# Nanobody variants against a Zoogloea Hpt domain

The site on this target, an Hpt domain-containing protein from Zoogloea, posed a problem of mixed chemistry. Its largely helical surface set aspartates and glutamates among leucines and glycines, with a few basic side chains nearby. A binder had to cover the nonpolar parts without stripping water from charged groups and leaving them unpaired.

Target sequence: MIHWQDLESRYAGKPEFIRKLLGVFVNSQTPTVDELRVMAADGDTENLARLAHSLKGSAGNIMARDLMGLALETEHAARDKLPEAMGLACDLADGLNATLAEIAERLKA

Starting nanobody (VHH) sequence: QLQLVESGGGLVQAGGSMRLSCAASRNIDNAYMGWHRQAPGKQRELVAKINIFGIRYADSVKGRFTISRDNTKNTVYLQMNSLKVEDTAVYYCAAIDPVELERYWGQGTQVTVSS

Co-folded model of the target and the binder:
Amino acid sequence: MIHWQDLESRYAGKPEFIRKLLGVFVNSQTPTVDELRVMAADGDTENLARLAHSLKGSAGNIMARDLMGLALETEHAARDKLPEAMGLACDLADGLNATLAEIAERLKA
Amino acid sequence: QLQLVESGGGLVQAGGSMRLSCAASRNIDNAYMGWHRQAPGKQRELVAKINIFGIRYADSVKGRFTISRDNTKNTVYLQMNSLKVEDTAVYYCAAIDPVELERYWGQGTQVTVSS
């Protein structure tokens, strides 16, 4: 989910900065889980494309590259109004929730 | 660059089974990989996808198709059972390189289901 070795290598010697960066991600993206599910249920492809694009950028800041890939696919499917877009939005919500749980577990240490 | 090579397509009778393979030219671990298909005159559609977060199938193939991967071979598979004439299409492998965040497609493999 998060490429921890890349993240830690990029900010070598700055473990408190990494913890702060992860904390900012958790605080800003926790509401996004339910927002994605609401957009999926409403069929709101335009806002889904924008939210997936934004999440892709935020996931990149913490080296959550697997989440970035799913956000990219969801953004493209939403932008092109493909039939899988709403299913991918639910998958993205689940992936984000799993990524948030991974961060929470890491920060307890 | 990432190259994807599909194999395993061909002609099969309705009710039969077929397994598609897609080999990636390098290790992309648990990166997004998926199968899409395009029937004549139709839009390309997602059939199945797999990444670290899970698997999704199109409703039309649930219970009949299974996606799996072997990271030691950089290969994703699509096992297709109980094939129907409606499954006739060119099947494409897709992947996302998580470093470049770019989508790649294979050349496609024809699957033809005869009644």

All structures, gains, losses and ties described here were computed, not measured. Numbering runs sequentially along each chain and follows no antibody scheme. Each candidate was made from the best design up to that point, called the parent, and compared with it.

## N30->T

N30, in the binder's CDR1, only grazed target D66. The N30->T candidate was predicted to engage the target less strongly than the parent did and was set aside. It could not be placed reliably on the target, and so marginal an original contact did not explain the loss.

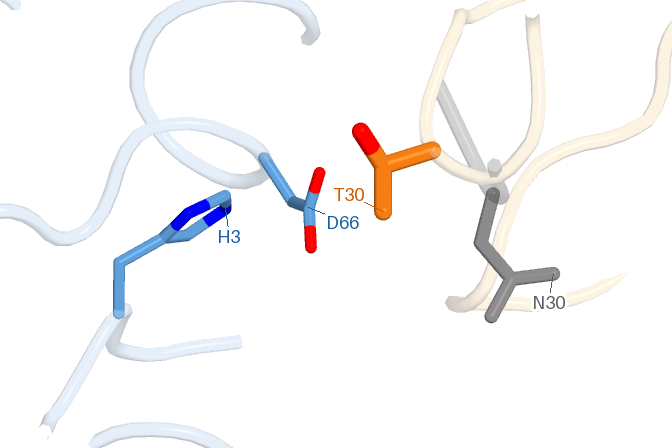
Binder N30->T near target H3 and D66, with the old side chain in gray, the new one in orange and target residues in blue. The close-ups each come from a single predicted structure, whose polar contacts are dashed; the text goes by what most predictions agree on, which may be fewer bonds.

## N30->Y/P98->D/L101->E

Binder N30 lay at the edge of target D66, while P98 and L101 in CDR3 rested on target R65 and M68, respectively. When binding was modelled for this candidate, the result was a large loss relative to the parent. No dependable pose emerged. Putting carboxylates at nonpolar contacts, against an already acidic surface, may have been costly, but the replacements could not be judged separately.

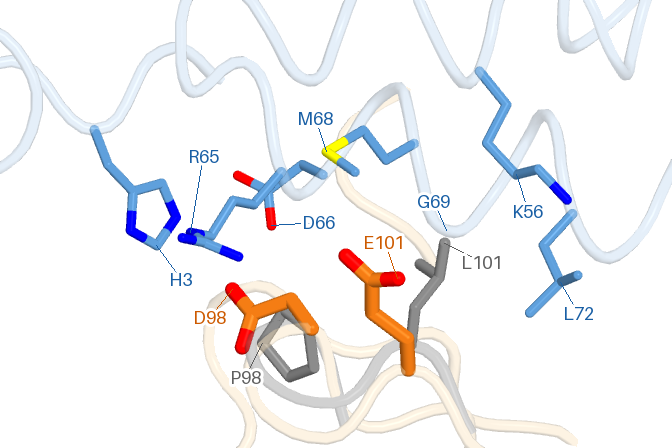
Binder P98->D/L101->E laid onto the parent's pose, near target K56, R65, D66, M68 and L72.

## F53->N

The ring of F53, in the binder's CDR2, nestled among target M1, D66, L67, L70, G95 and A98. The F53->N candidate showed much poorer predicted binding, and its position on the target was uncertain. A small polar amide probably could not fill the mostly hydrophobic patch that the ring had covered.

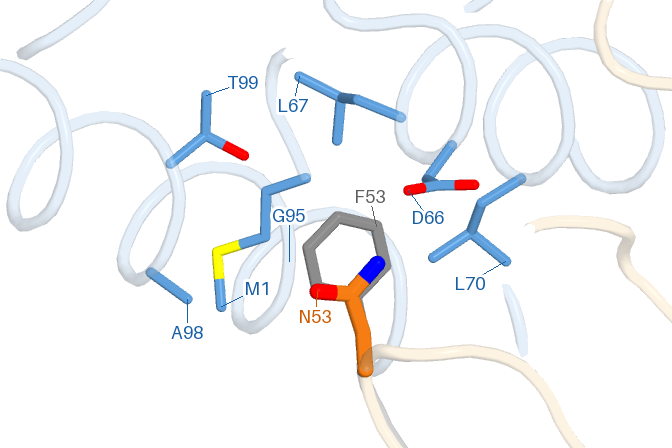
Binder F53->N laid onto the parent's pose, among target M1, D66, L67, L70, G95 and A98.

## I96->M/P98->Y/V99->D

In the binder's CDR3, I96 lay against target G69, L72 and E73. Binder P98 rested on target R65, which binder V99 only brushed. After these replacements, the binder was expected to bind more loosely than the parent. With no trustworthy pose, the cause stayed open, although giving up the compact, branched shape of isoleucine was one possibility.

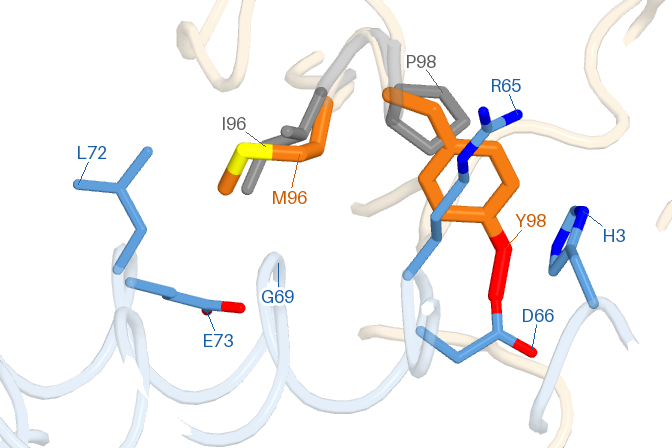
Binder I96->M/P98->Y beside target R65, D66, G69, L72 and E73.

## R56->N

Binder R56, in CDR2, formed a salt bridge with target D91 and a hydrogen bond to the backbone of target G87, and it leaned on both residues. The candidate's computed affinity was far lower than the parent's. Its pose was unresolved, but asparagine, being short and neutral, presumably gave up both the reach and the charge pairing of arginine.

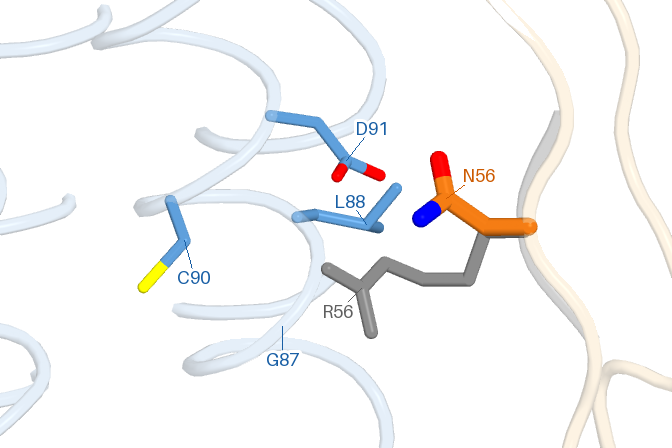
Binder R56->N laid onto the parent's pose, near target G87, L88, C90 and D91.

## I96->F

This replacement put an aromatic ring where binder I96 met target G69, L72 and E73. The candidate was predicted to engage the target far less strongly than the parent did, so the starting design remained the parent. No reliable complex was obtained. The space against this helix may have been too tight for a rigid ring, which would fit the milder loss of the candidate carrying flexible methionine here, though that one had other replacements too.

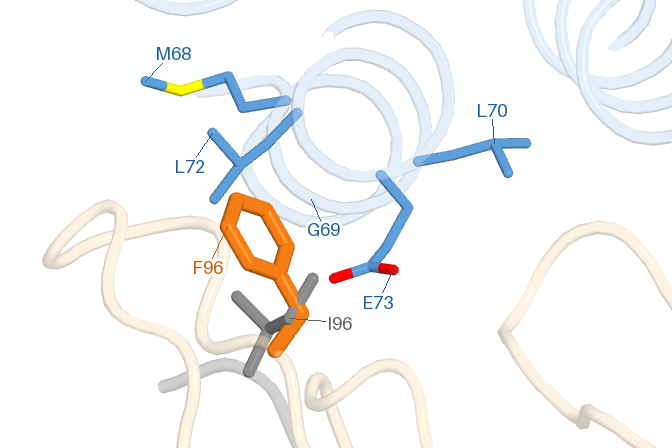
Binder I96->F laid onto the parent's pose, against target M68, G69, L70, L72 and E73.

## Y32->Q

Y32, in the binder's CDR1, leaned on target E73. Modelled binding for the Y32->Q candidate came out as a large gain over the parent, and the replacement was carried forward.

Binder Q32 hydrogen-bonded to the backbone of target D66 and L70 and sat against target G69. Glycine leaves the neighbouring helix backbone accessible, and a slim amide could probably use that opening better than a bulky phenol. Contacts also appeared elsewhere. In the binder's framework, Q43 hydrogen-bonded to the backbone of target D80 and the L46 backbone to target E84, while binder K49 met target E73. This suggested that the whole nanobody had settled more closely onto the site.

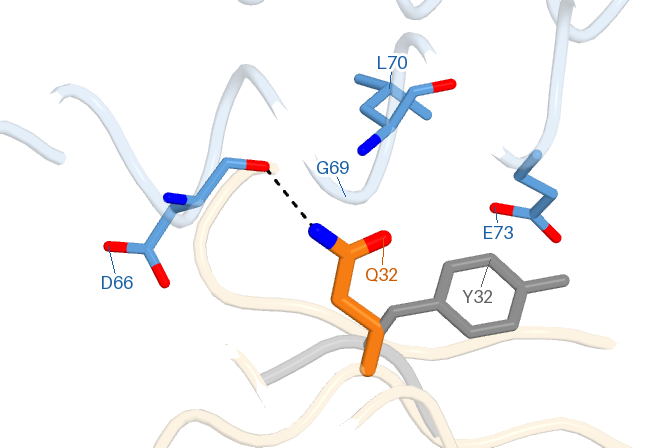
Binder Y32->Q beside target D66, G69, L70 and E73.

## I52->V

In the new parent, I52 of the binder's CDR2 touched target D66. The I52->V candidate showed better predicted binding and became the parent. Binder V52 kept that contact and also met target M1, as isoleucine had in the starting design. Trimming one carbon may have eased the fit while keeping a branched, nonpolar surface.

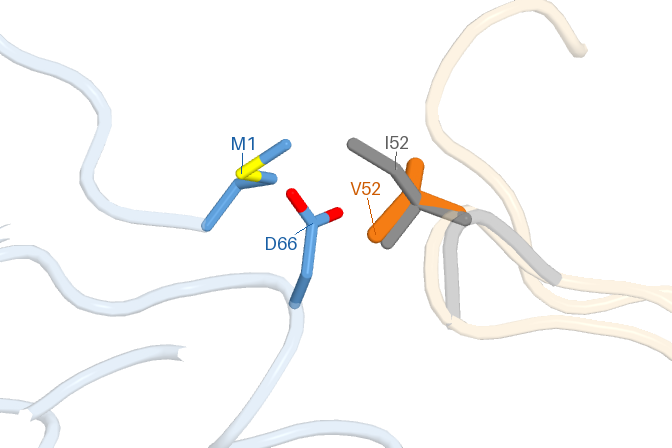
Binder I52->V next to target M1 and D66.

## V52->T

Binder V52 lay against target M1 and D66, and threonine exchanged one of its methyl groups for a hydroxyl. After V52->T, the binder was expected to bind more loosely, so valine stayed.

Binder T52 still touched target D66 and added a hydrogen bond to it, but no longer reached target M1. Binder Q32 also lost its bond to the backbone of target L70. Since valine and threonine are nearly the same shape, polarity was the likely cause: the new bond apparently did not repay the lost contacts and the cost of taking a hydroxyl out of water.

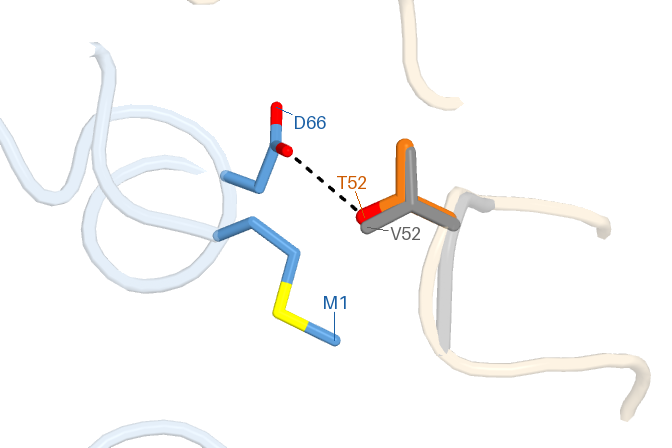
Binder V52->T next to target M1 and D66.

## R103->E

Binder R103, in CDR3, had formed a salt bridge with target E73 in the starting design, but in this parent it only skimmed target E73 and H76. The candidate's computed affinity was about the same as the parent's, and arginine was kept.

Binder E103 hydrogen-bonded to target H76. Meanwhile, binder Q32 lost its bond to the target L70 backbone, and binder F53 lost contact with target A98. These changes may have offset one another, but tolerance of a charge reversal suggested that the position contributed little.

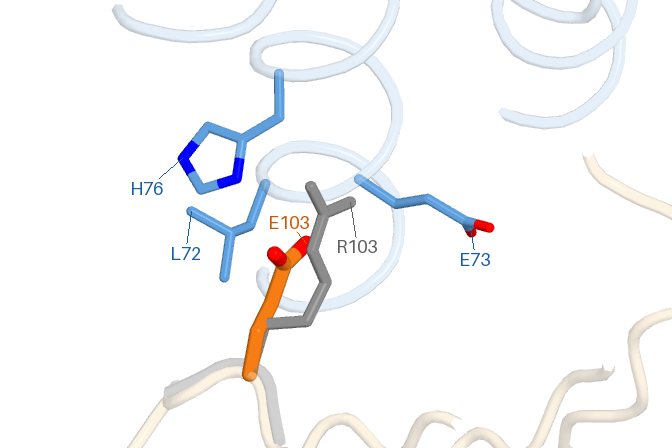
Binder R103->E near target L72, E73 and H76.

## N30->T/V99->T/L101->F

Binder N30 and V99 made only glancing contact with target D66 and R65, respectively, whereas binder L101 sat among target K56, M68 and L72. This candidate was predicted to engage the target much less strongly than the parent did.

Both threonines stayed as peripheral as the residues they replaced. Binder F101 touched only target M68, and binder F53 drew away from target A98. A flat ring may have fitted less well than leucine, but it could not take sole blame, especially as N30->T alone had been unfavorable in an earlier parent.

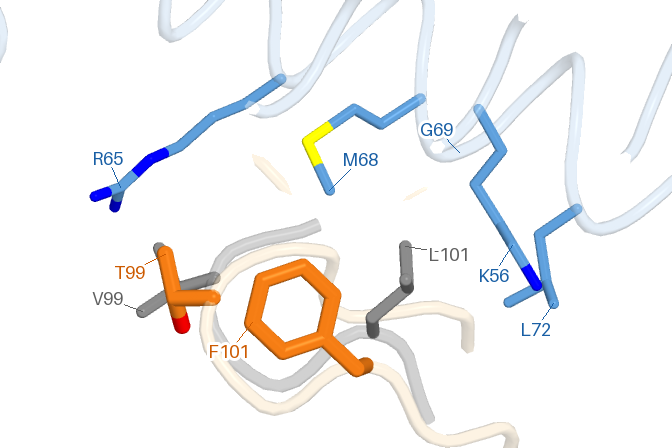
Binder V99->T/L101->F near target K56, R65, M68 and L72.

## K49->R/N51->T/F53->H

In the binder's CDR2, K49 formed a salt bridge with target D91 and lay along target E73 and L88. Binder N51 scarcely reached target L70, and binder F53 covered target D66, L67, L70, G95 and A98. Modelling of this candidate's binding gave a large loss relative to the parent, with no credible pose. A more polar ring at binder position 53 was a plausible cause, in keeping with F53->N, although the other replacements may also have contributed.

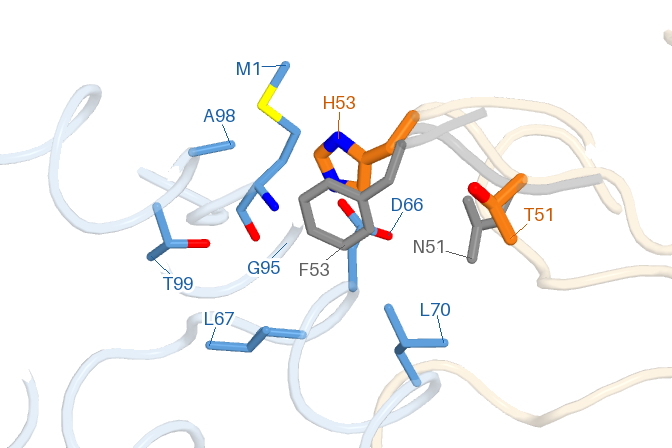
Binder N51->T/F53->H laid onto the parent's pose, among target M1, D66, L67, L70, G95 and A98.

## R56->Y

Binder R56 still paired with target D91 and hydrogen-bonded to the backbone of target G87. The R56->Y candidate showed poorer predicted binding and was dropped.

Tyrosine stayed against both target residues but made neither polar interaction. Binder L46 gained a contact with target L88, while binder Q32 lost its bond to the target L70 backbone. The retained packing may explain why tyrosine cost less than asparagine had in an earlier parent, and both results pointed to a need for a long, positively charged side chain.

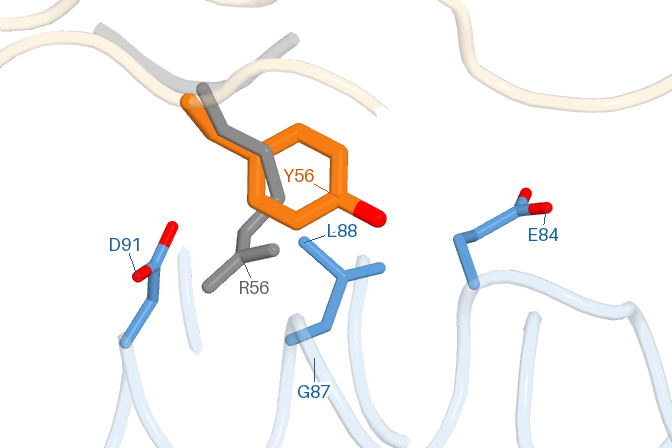
Binder R56->Y near target E84, G87, L88 and D91.

## Q32->I

Binder Q32 hydrogen-bonded to the backbone of target D66 and L70 and rested on target G69 and L70. After Q32->I, the binder was expected to bind far more loosely than the parent.

Isoleucine preserved the packing but had no side-chain group able to form those bonds. The bond from the binder's L46 backbone to target E84 disappeared as well. The value of glutamine therefore seemed to lie in its amide, and not merely in being smaller than tyrosine.

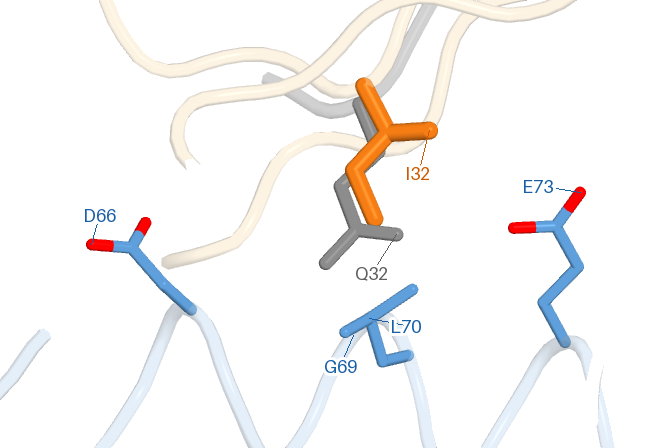
Binder Q32->I beside target D66, G69, L70 and E73.

## M33->L/P98->I/V99->F

Binder M33, in CDR1, had no lasting contact with the target. In CDR3, P98 rested on target R65 and V99 just brushed it. The candidate's computed affinity was higher than the parent's, and all three replacements were carried forward.

Binder I98 lay against target R65 and D66, and binder F99 against target H3 and R65. Binder L33 made no stable target contact either, and binder F53 lost touch with target A98. The larger nonpolar side chains in CDR3 plausibly covered more of this part of the site, but no replacement was tested alone, and an internal effect of L33 remained possible.

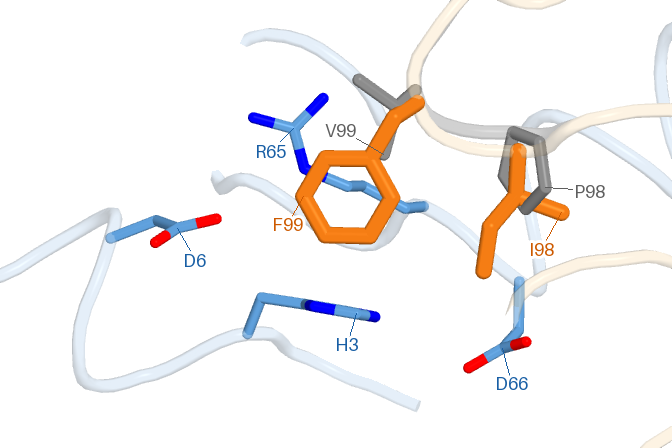
Binder P98->I/V99->F near target H3, D6, R65 and D66.

## R103->Q

Binder R103 again made only faint contact with target E73 and H76. The R103->Q candidate was predicted to engage the target about as strongly as the parent did, and the parent was retained. Binder Q103 grazed target H76, and binder F53 lost its contact with target M1. Positive, negative and neutral side chains had now fared alike here, as would be expected at the rim of an interface.

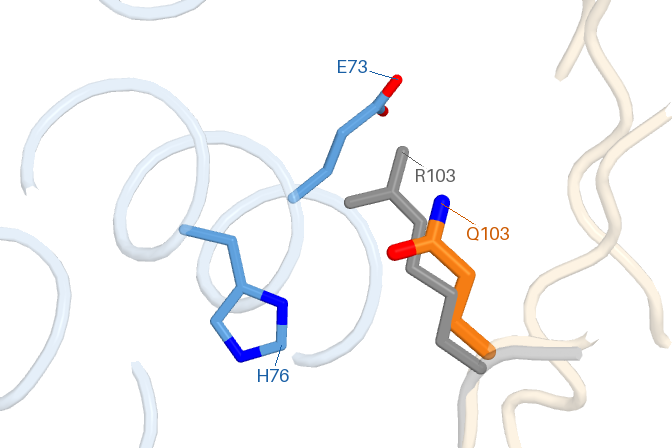
Binder R103->Q near target E73 and H76.

## Y32->Q/M33->L/I52->V/P98->I/V99->F

The best design overall carried these five replacements. Its predicted binding was far better than that of the starting nanobody, and its interface was modelled with confidence.

Final sequence: QLQLVESGGGLVQAGGSMRLSCAASRNIDNAQLGWHRQAPGKQRELVAKINVFGIRYADSVKGRFTISRDNTKNTVYLQMNSLKVEDTAVYYCAAIDIFELERYWGQGTQVTVSS

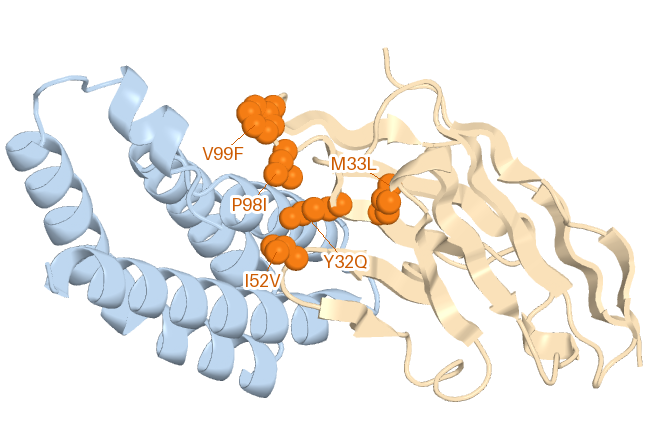
The whole final complex, with the target in pale blue, the binder in pale orange and the side chains that differ from the start as orange spheres.

## What the predictions favored

Binder positions 32, 53 and 56 stood out in carrying the interface, each with its own chemistry. The predictions favored glutamine at 32 to hydrogen-bond with the target backbone around G69, phenylalanine at 53 to cover the patch at target L67 and L70, and arginine at 56 to pair with target D91 and reach the backbone of target G87. Binder K49 also paired with target D91, and framework Q43 and L46 bonded to target D80 and E84, though none of these was varied alone.

Around that core, the predictions favored nonpolar side chains of suitable size: valine at binder position 52 and isoleucine at 96. Evidence from combined replacements also supported leucine at 101, and isoleucine at 98 with phenylalanine at 99, alongside leucine at 33. Binder position 103 tolerated either charge or none.

The binder choices to avoid were tyrosine or isoleucine at 32, polar side chains at 52 or 53, loss of the positive charge at 56, phenylalanine at 96 and threonine at 30. Acidic residues at 98, 99 and 101, and phenylalanine at 101, appeared only in unfavorable combinations, so the case against each was less certain.